Reading the interface of a minibinder and a probable cI repressor

The binder covers two neighbouring features of the target: the exposed edge of a strand at the end of the chain, and a largely nonpolar patch where a helix runs into a loop. The target is a probable cI repressor from Avibacterium paragallinarum, or possibly one domain of it, and the binder has 70 residues.

Target sequence: MSNKAERGLPSIDFLADIIQCEALKLVGGELLPIPSQLFNRAFLPSLKSVDDYQQVFCLFDRNQTFFLVPPLGNLIDGCYLIKIGGVYAIRHLTLLPDDKVMIDFEQFFTSCRRDEIEIIGKAILKMEKM

Starting binder: VNRRRRRARRKRFRMTFDVAQFLPPGRRRRFVRRFARQVLRAFRRRFGADIFVNSNGVFVIEFYEDEEEQ

Predicted complex (target, then binder):
């Protein structure tokens, strides 16, 4: 009933599965907010624990689209949106002993202390155009 | 050898799922399979999907399109 009053979208079963995600674009180490994006629910994880505890947002980086959640609990190996040295990057992190992480920069690996990076979100889904 | 149908599967896009924090191993496969079906249902063209686990234990779906013969 309340959704039938929403402007701009017809009331049909297909559109009832559309969700809106906050969106960012990564360009040259900077995050640019862009208009919220509409996705069919079929393209997003429908994990209750994710939906209940955090906001899902998307990140566009060249030919890749990532769906991210705020980081949960302890850090684990995975792909993350991070800030390091004043720039933003989406990179795979691997845990190391002594509160350090290894960062995969594609052409090389580097390690740093966990407190030298800001972790903004964990990518739970990555889509790549082939 | 009969080679009437030399069809190369053209990979269109790849999805990688890192959901270990949310789903135990058996449920990850079921989740990914359901996800693939939903995506394929949304497409009008004939697409297929291959689902596998890479060496890091992460599920991957590769969507492909069979090229129509002219």
């Amino acid at each position: 009933m309340s959704n039938k009053a929403e402007r701009g979208l017809p009331s049909i079963d297909f559109l009832a599965d559309i969700i809106q995600c906050e969106a960012l674009k990564l360009v040259g180490g900077e995050l640019l907010p862009i208009p919220s994006q509409l996705f069919n629910r079929a393209f997003l994880p429908s994990l209750k624990s994710v939906d209940d505890y955090q906001q899902v947002f998307c990140l566009f980086d060249r030919n890749q689209t990532f769906f991210l959640v705020p980081p949960l609990g302890n850090l684990i190996d995975g792909c993350y949106l991070i800030k390091i040295g004043g720039v933003y990057a989406i990179r795979h992190l691997t845990l190391l002993p002594d509160d350090k992480v290894m960062i995969d920069f594609e052409q090389f690996f580097t390690s740093c202390r966990r407190d030298e990076i800001e972790i903004i979100g964990k990518a739970i889904l990555k889509m790549e155009k082939m | 050898v009969n080679r009437r149908r030399r069809r190369a599967r053209r990979k269109r896009f790849r999805m990688t799922f890192d959901v270990a924090q949310f789903l135990p191993p058996g449920r990850r496969r079921r989740f990914v399979r359901r996800f693939a079906r939903q995506v394929l249902r949304a497409f009008r063209r004939r697409f297929g999907a291959d689902i596998f686990v890479n060496s890091n234990g992460v599920f991957v779906i590769e969507f492909y399109e069979d090229e129509e013969e002219q």

At the outset, the binder's first strand pairs with the target strand from Ile124 to Met130. Its first helix lies against target residues Ala42 to Leu47, and binder Phe22 reaches from a loop to nearby residues that include Leu47 and Ile124.

Nothing here is measured: the structures are computed, and each gain or loss in binding reflects how a structure prediction model rates the interface. Every variant makes one change to the working design, the best so far, and is compared with it. A change is carried forward only if it improves on that design.

1. What happens when binder Phe31 changes to His? The Phe sits in the first helix and rests against target Pro45 and Leu47. Result: The change is predicted to be very damaging. The model cannot place the variant with confidence, so its contacts are unknown. A smaller, polar ring is probably a poor partner for these two nonpolar side chains.

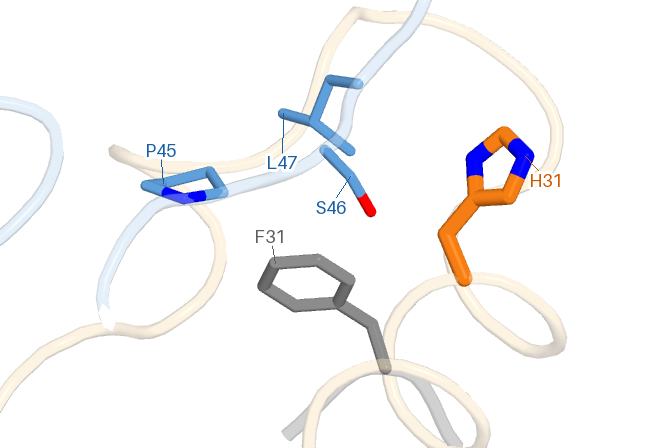
Phe31 to His, laid onto the earlier design's pose near target Pro45, Ser46 and Leu47, with the old side chain gray, the new one orange and target residues blue. Throughout, dashed lines are the polar contacts of just the one model drawn; the description keeps to bonds found in a majority of the models.

2. One helical turn along, binder Phe35 touches target Ala42, Phe43 and Leu44. What does Phe35 to Thr do? Result: The predicted loss is large, and again no reliable binding arrangement emerges. Thr is probably too short to fill the ring's space, and its branched side chain is less suited to a helix.

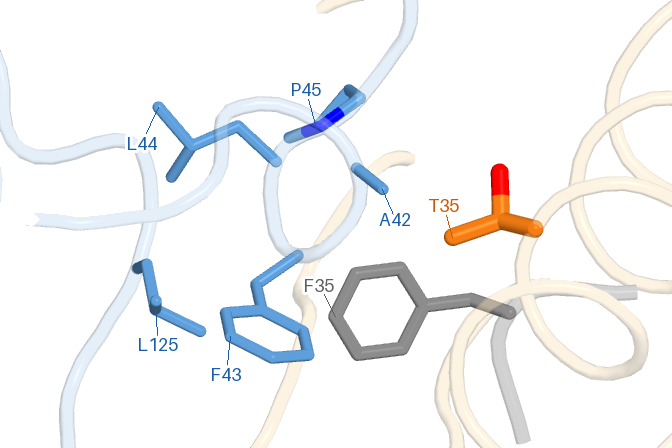
Phe35 to Thr, with target residues Ala42 to Pro45 and Leu125.

3. How does Gln21 to Glu fare? This binder loop residue lies against target Ile76 and Lys122. Result: The variant is less likely to bind, by the model. Glu keeps both contacts and adds a salt bridge to Lys122, so the contacts alone do not explain the loss. Placing a charge beside nonpolar Ile76 may cost more than the bridge returns, especially as binder Asp18 already pairs with that lysine.

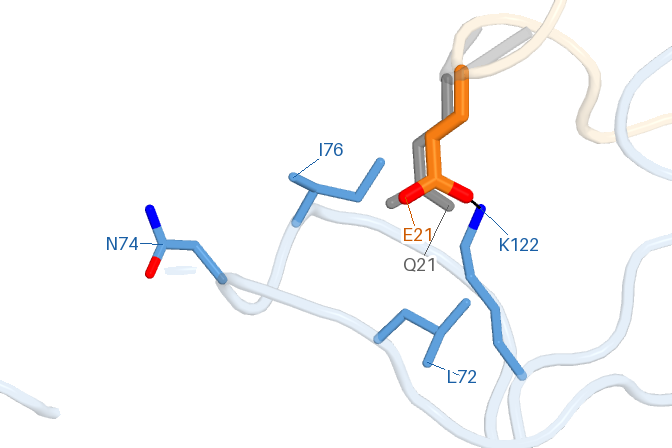
Gln21 to Glu, with target Leu72, Asn74, Ile76 and Lys122.

4. Binder Arg12, in the first strand, makes a backbone hydrogen bond with target Met130. What is the effect of Arg12 to Ile? Result: The change is predicted to be advantageous, and Ile12 enters the working design. The backbone bond remains, and elsewhere binder Asn56 comes into contact with target His92. Ile adds no side-chain contact of its own, but branched residues like it favor strands, so it may steady the pairing.

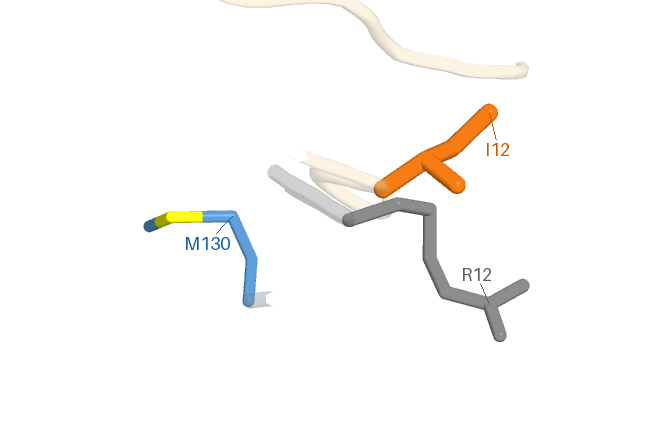
Arg12 to Ile, beside target Met130.

5. Further along that strand, binder Met15 nestles against target Leu125 and Met127. What comes of Met15 to Leu? Result: The predicted effect is negative. Leu touches the same two residues, but binder Gln38 loses its contact with target Ala42 and its hydrogen bonds to the backbone of target Ala42 and Leu44. The stiffer, branched side chain may fit differently enough to disturb the helix.

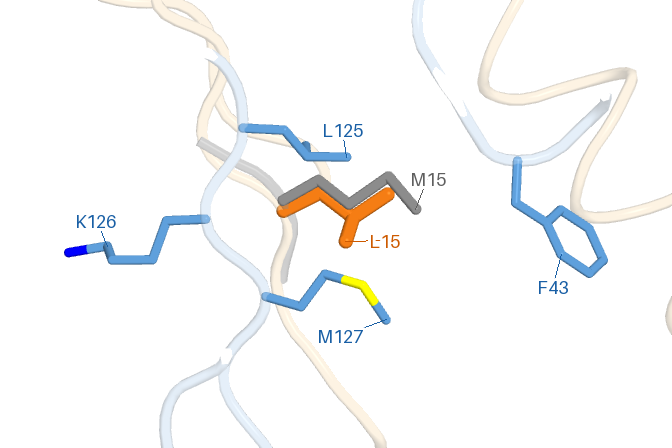
Met15 to Leu, with target Phe43, Leu125, Lys126 and Met127.

6. Binder Phe43, in the first helix, touches the target residue that happens to share its name and number, Phe43. How does the model judge binder Phe43 to Tyr? Result: It is predicted to be harmful. Tyr has no lasting contact with the target, and binder Gln38 again loses its hold on target Ala42 and Leu44. The added hydroxyl may alter how the helix settles, though the contacts do not show how.

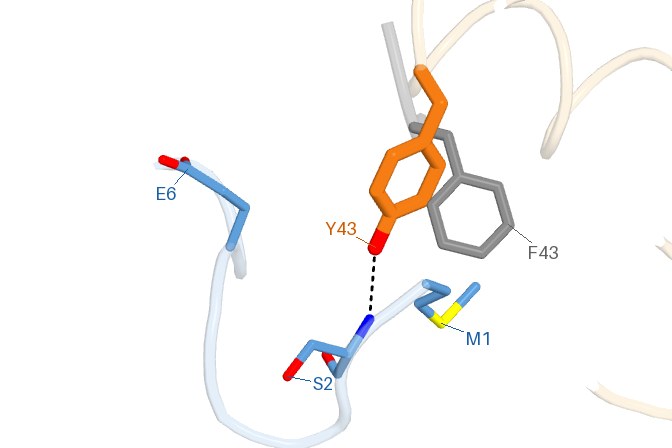
Binder Phe43 to Tyr, with the old binder laid onto the new pose and target Met1, Ser2 and Glu6 drawn.

7. What about binder Ala42 to Gly? The Ala, in the same helix, also meets target Phe43. Result: This is a predicted loss. Gly makes no consistent target contact, binder Phe31 parts from target Leu47, and binder Phe35 parts from target Leu44 and Pro45. Removing the methyl group probably both takes away a small nonpolar contact and loosens the helix that carries those rings.

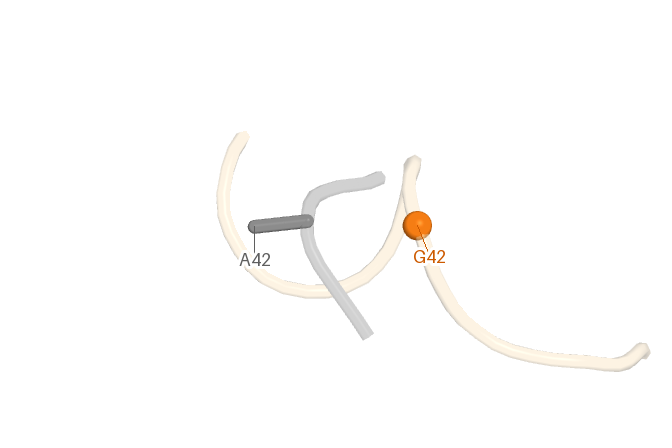
Binder Ala42 to Gly, with the old binder laid onto the new pose and no target residue near enough to draw.

8. Binder Asn56 sits in a loop and leans on target His92. Where does Asn56 to Gln lead? Result: By the model, the variant is less likely to bind. Gln only grazes His92 and the binder settles in a different position, losing the contacts of its Phe17, Phe31 and Phe35 with target Pro45, Leu47 and Leu44, respectively. The shorter amide may suit the loop's shape better.

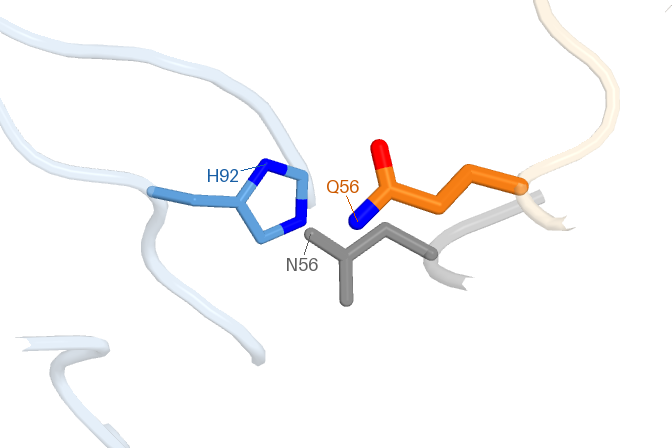
Asn56 to Gln, beside target His92.

9. Binder Asp18, in the first strand, forms a salt bridge with target Lys122 and a backbone hydrogen bond with target Ile124. What follows from Asp18 to Asn? Result: The change is predicted to be tolerated, with no clear gain, so Asp stays. Asn keeps the backbone bond and trades the salt bridge for a hydrogen bond to the backbone of target Ala123. Binder Ala42 and Asn56 lose their contacts with target Phe43 and His92. The charge seems dispensable, perhaps because the new bond compensates.

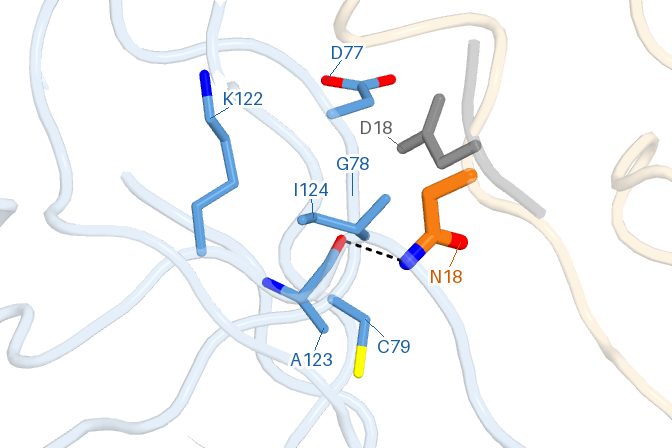
Asp18 to Asn, with target residues including Lys122, Ala123 and Ile124.

10. How does the interface respond to Arg14 to Tyr? This binder strand residue makes both a backbone hydrogen bond and a salt bridge with target Glu128, and it lies along Glu128 and Met130. Result: The predicted effect is strongly negative, and the model finds no placement it trusts. Tyr cannot supply a positive charge, which suggests that the pairing with Glu128, or the long flexible side chain that delivers it, helps anchor the strand.

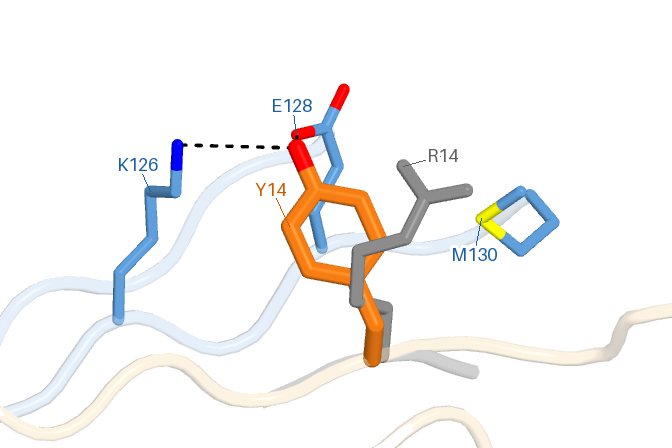
Arg14 to Tyr, with target Lys126, Glu128 and Met130.

11. Binder Gln38 reaches from the first helix to touch target Ala42 and hydrogen-bond to the backbone of target Ala42 and Leu44. What does Gln38 to Glu bring? Result: It is predicted to be damaging. Glu holds no stable contact with the target, and binder Phe17, Phe31 and Ala42 lose touch with target Pro45, Leu47 and Phe43, respectively. The Gln amide can donate hydrogen bonds to backbone oxygens while charged Glu cannot, which is the likely difference.

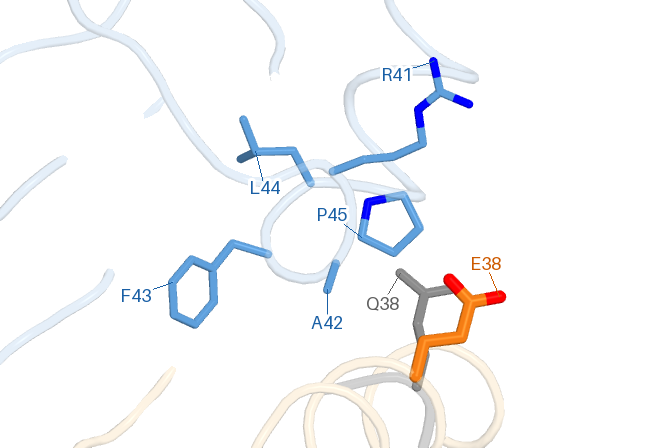
Gln38 to Glu, with target residues Arg41 to Pro45.

12. In the working design, binder Phe35 contacts target Phe43, Leu44 and Pro45. What is the outcome of Phe35 to Tyr? Result: The model predicts a loss. Tyr keeps all three contacts and adds a hydrogen bond to the backbone of target Phe43, while binder Ala42 loses contact with that residue. Making room for the hydroxyl may nudge the helix out of its best fit.

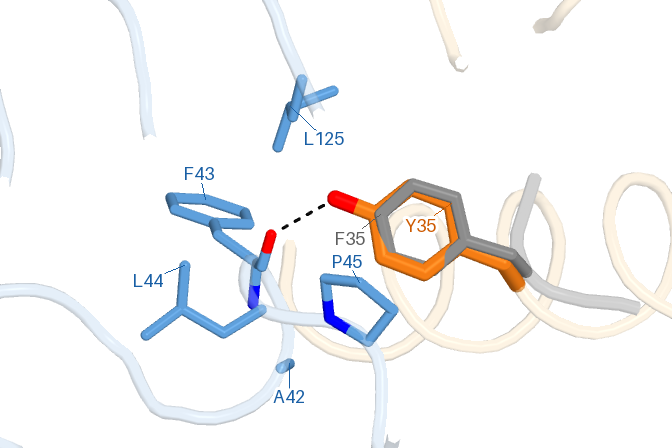
Phe35 to Tyr, with target residues Ala42 to Pro45 and Leu125.

13. How does binder Gln38 to Phe compare? The Gln touches target Ala42 and bonds to the backbone there and at target Leu44. Result: The change is predicted to be harmful. The binder moves, and the new ring meets target Phe14 instead. Binder Phe35 gains a contact with target Ala42, but binder Thr16, Phe17 and Phe31 lose theirs with target Lys126, Pro45 and Leu47, respectively. As with Glu, giving up the amide's hydrogen bonds probably unseats the helix.

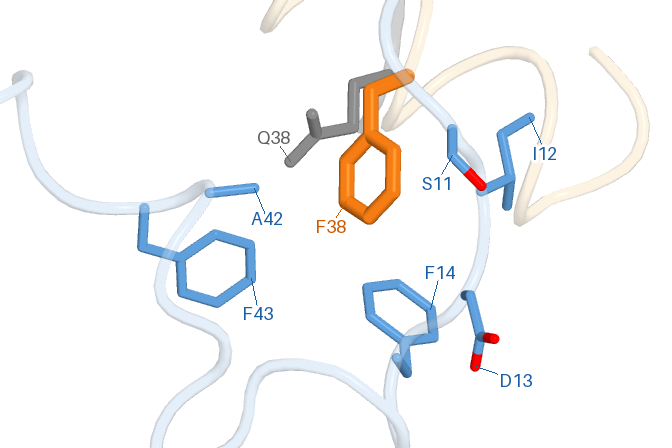
Gln38 to Phe, with the old binder laid onto the new pose and target residues including Phe14, Ala42 and Phe43.

14. What happens with binder Phe43 to Met, which replaces the helix residue lying against target Phe43? Result: This is a predicted gain, and Met43 joins Ile12 in the working design. Like Tyr at this position, Met keeps no regular contact with the target, so the contacts do not explain the improvement. A flexible, helix-friendly side chain may simply sit better within the binder than either ring.

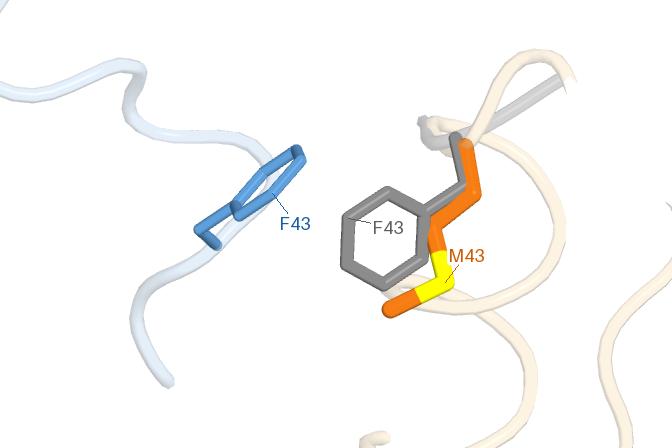
Binder Phe43 to Met, beside target Phe43.

15. What does the model make of binder Phe35 to Trp, at the helix position facing target Phe43, Leu44 and Pro45? Result: The variant is predicted to be much less likely to bind. Trp keeps those contacts, reaches target Leu125 and hydrogen-bonds to the backbone of target Phe43, and binder Phe17 gains a contact with target Ile124. The extra contacts do not account for the loss, but the double ring may be too bulky for the space.

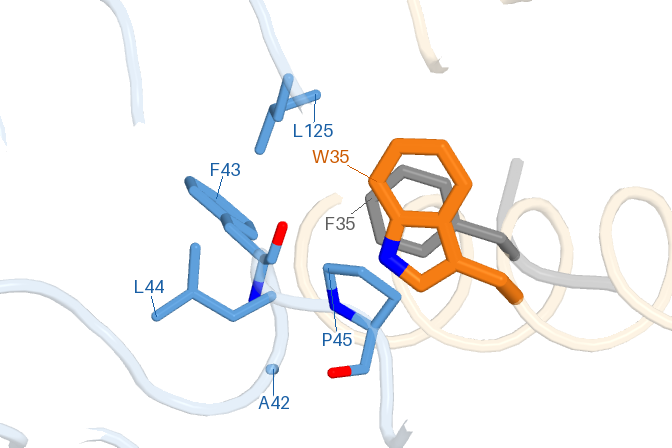
Phe35 to Trp, with target residues Ala42 to Pro45 and Leu125.

16. Binder Phe17 projects from the first strand toward target Pro45, Leu47 and Leu125. How does Phe17 to Leu turn out? Result: It is predicted to be helpful, and Leu17 is added to the working design. Leu keeps Pro45 and Leu125 but no longer reaches Leu47. A smaller nonpolar side chain may ease crowding where the binder's strand and helix converge on the target.

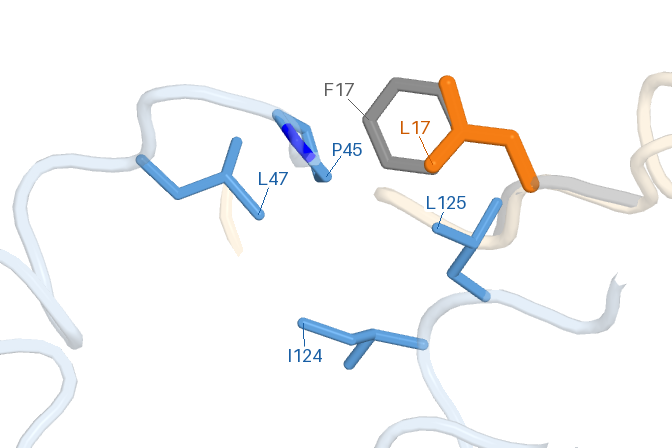
Phe17 to Leu, with target Pro45, Leu47, Ile124 and Leu125.

17. With Leu17 in place, what does binder Phe35 to Trp do? The Phe still contacts target Phe43, Leu44 and Pro45. Result: Once more the predicted loss is large. Trp bonds to the backbone of target Phe43 but now rests only against Pro45 and Leu125. Binder Arg14 no longer lies snugly along target Glu128, and binder Met15 loses target Leu125. Any room freed at position 17 seems insufficient for the larger ring.

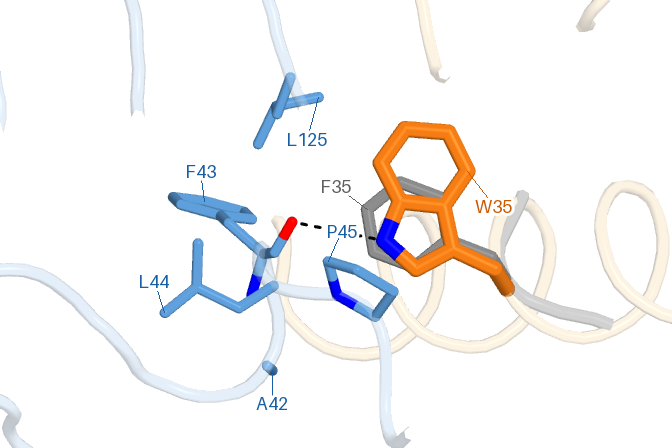
Phe35 to Trp in the Leu17 design, with target residues Ala42 to Pro45 and Leu125.

18. Binder Lys11, early in the first strand, touches target Met130. What is the effect of Lys11 to Leu? Result: The change is predicted to be harmless but no improvement, so Lys remains. Leu keeps the Met130 contact, while binder Phe22 loses contact with target Ser49. The nonpolar stem of Lys probably offers Met130 much the same surface as Leu does.

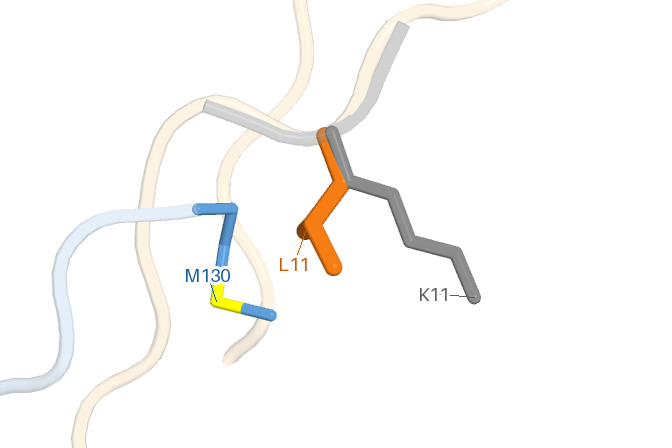
Lys11 to Leu, beside target Met130.

19. Binder Ile12 holds the strand's backbone hydrogen bond with target Met130. What comes of Ile12 to Pro? Result: The predicted effect is negative, and Ile stays. Pro keeps the bond and adds a side-chain contact with Met130, so the contacts offer no explanation. Its ring restricts the backbone and may suit the strand less well than Ile.

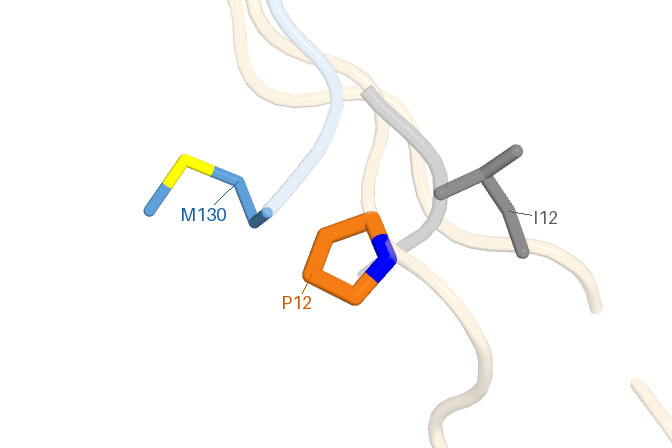
Ile12 to Pro, beside target Met130.

The best design overall carries three changes: Arg12 to Ile, Phe17 to Leu and binder Phe43 to Met. It is predicted to be far more likely to bind than the starting binder, and the model is confident of its interface.

Final binder: VNRRRRRARRKIFRMTLDVAQFLPPGRRRRFVRRFARQVLRAMRRRFGADIFVNSNGVFVIEFYEDEEEQ

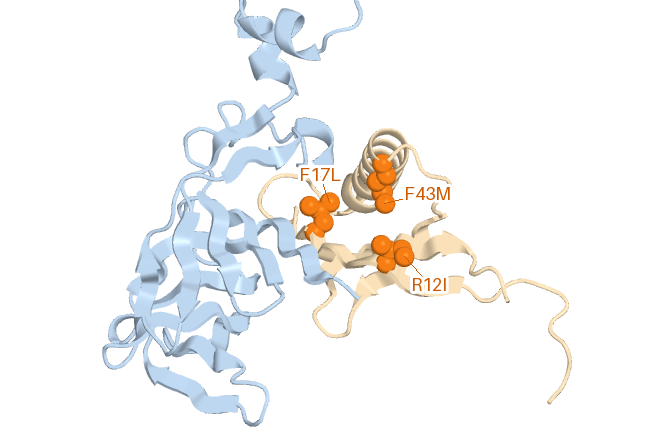
The whole final complex, with the target pale blue, the binder pale orange and the side chains that differ from the start as orange spheres.

What does this target want from a binder? The predictions favor a strand that pairs its backbone with target Ile124, Lys126, Glu128 and Met130. On that strand they favor Arg14 opposite target Glu128, flexible Met15 against target Leu125 and Met127, Leu over Phe at 17, and strand-forming Ile at 12. There is latitude at binder position 11, which takes Lys or Leu, and at 18, which takes Asp or Asn.

Over the target patch from Ala42 to Leu47, the predictions favor a helix with Phe at binder positions 31 and 35, a Gln38 amide for the target backbone, Ala over Gly at 42 and Met over either ring tried at 43. In the loops they prefer Gln21 to Glu and Asn56 to Gln. Binder Phe22 and Val39 also make nonpolar contacts, but neither is varied.

The changes to avoid most, by the model, are a polar ring at binder position 31, a much smaller or larger side chain at 35, and Tyr in place of Arg14. An added salt bridge or hydrogen bond is no guarantee of a predicted gain here, and the predictions appear to favor side chains that fit the available space and suit the strand or helix that carries them.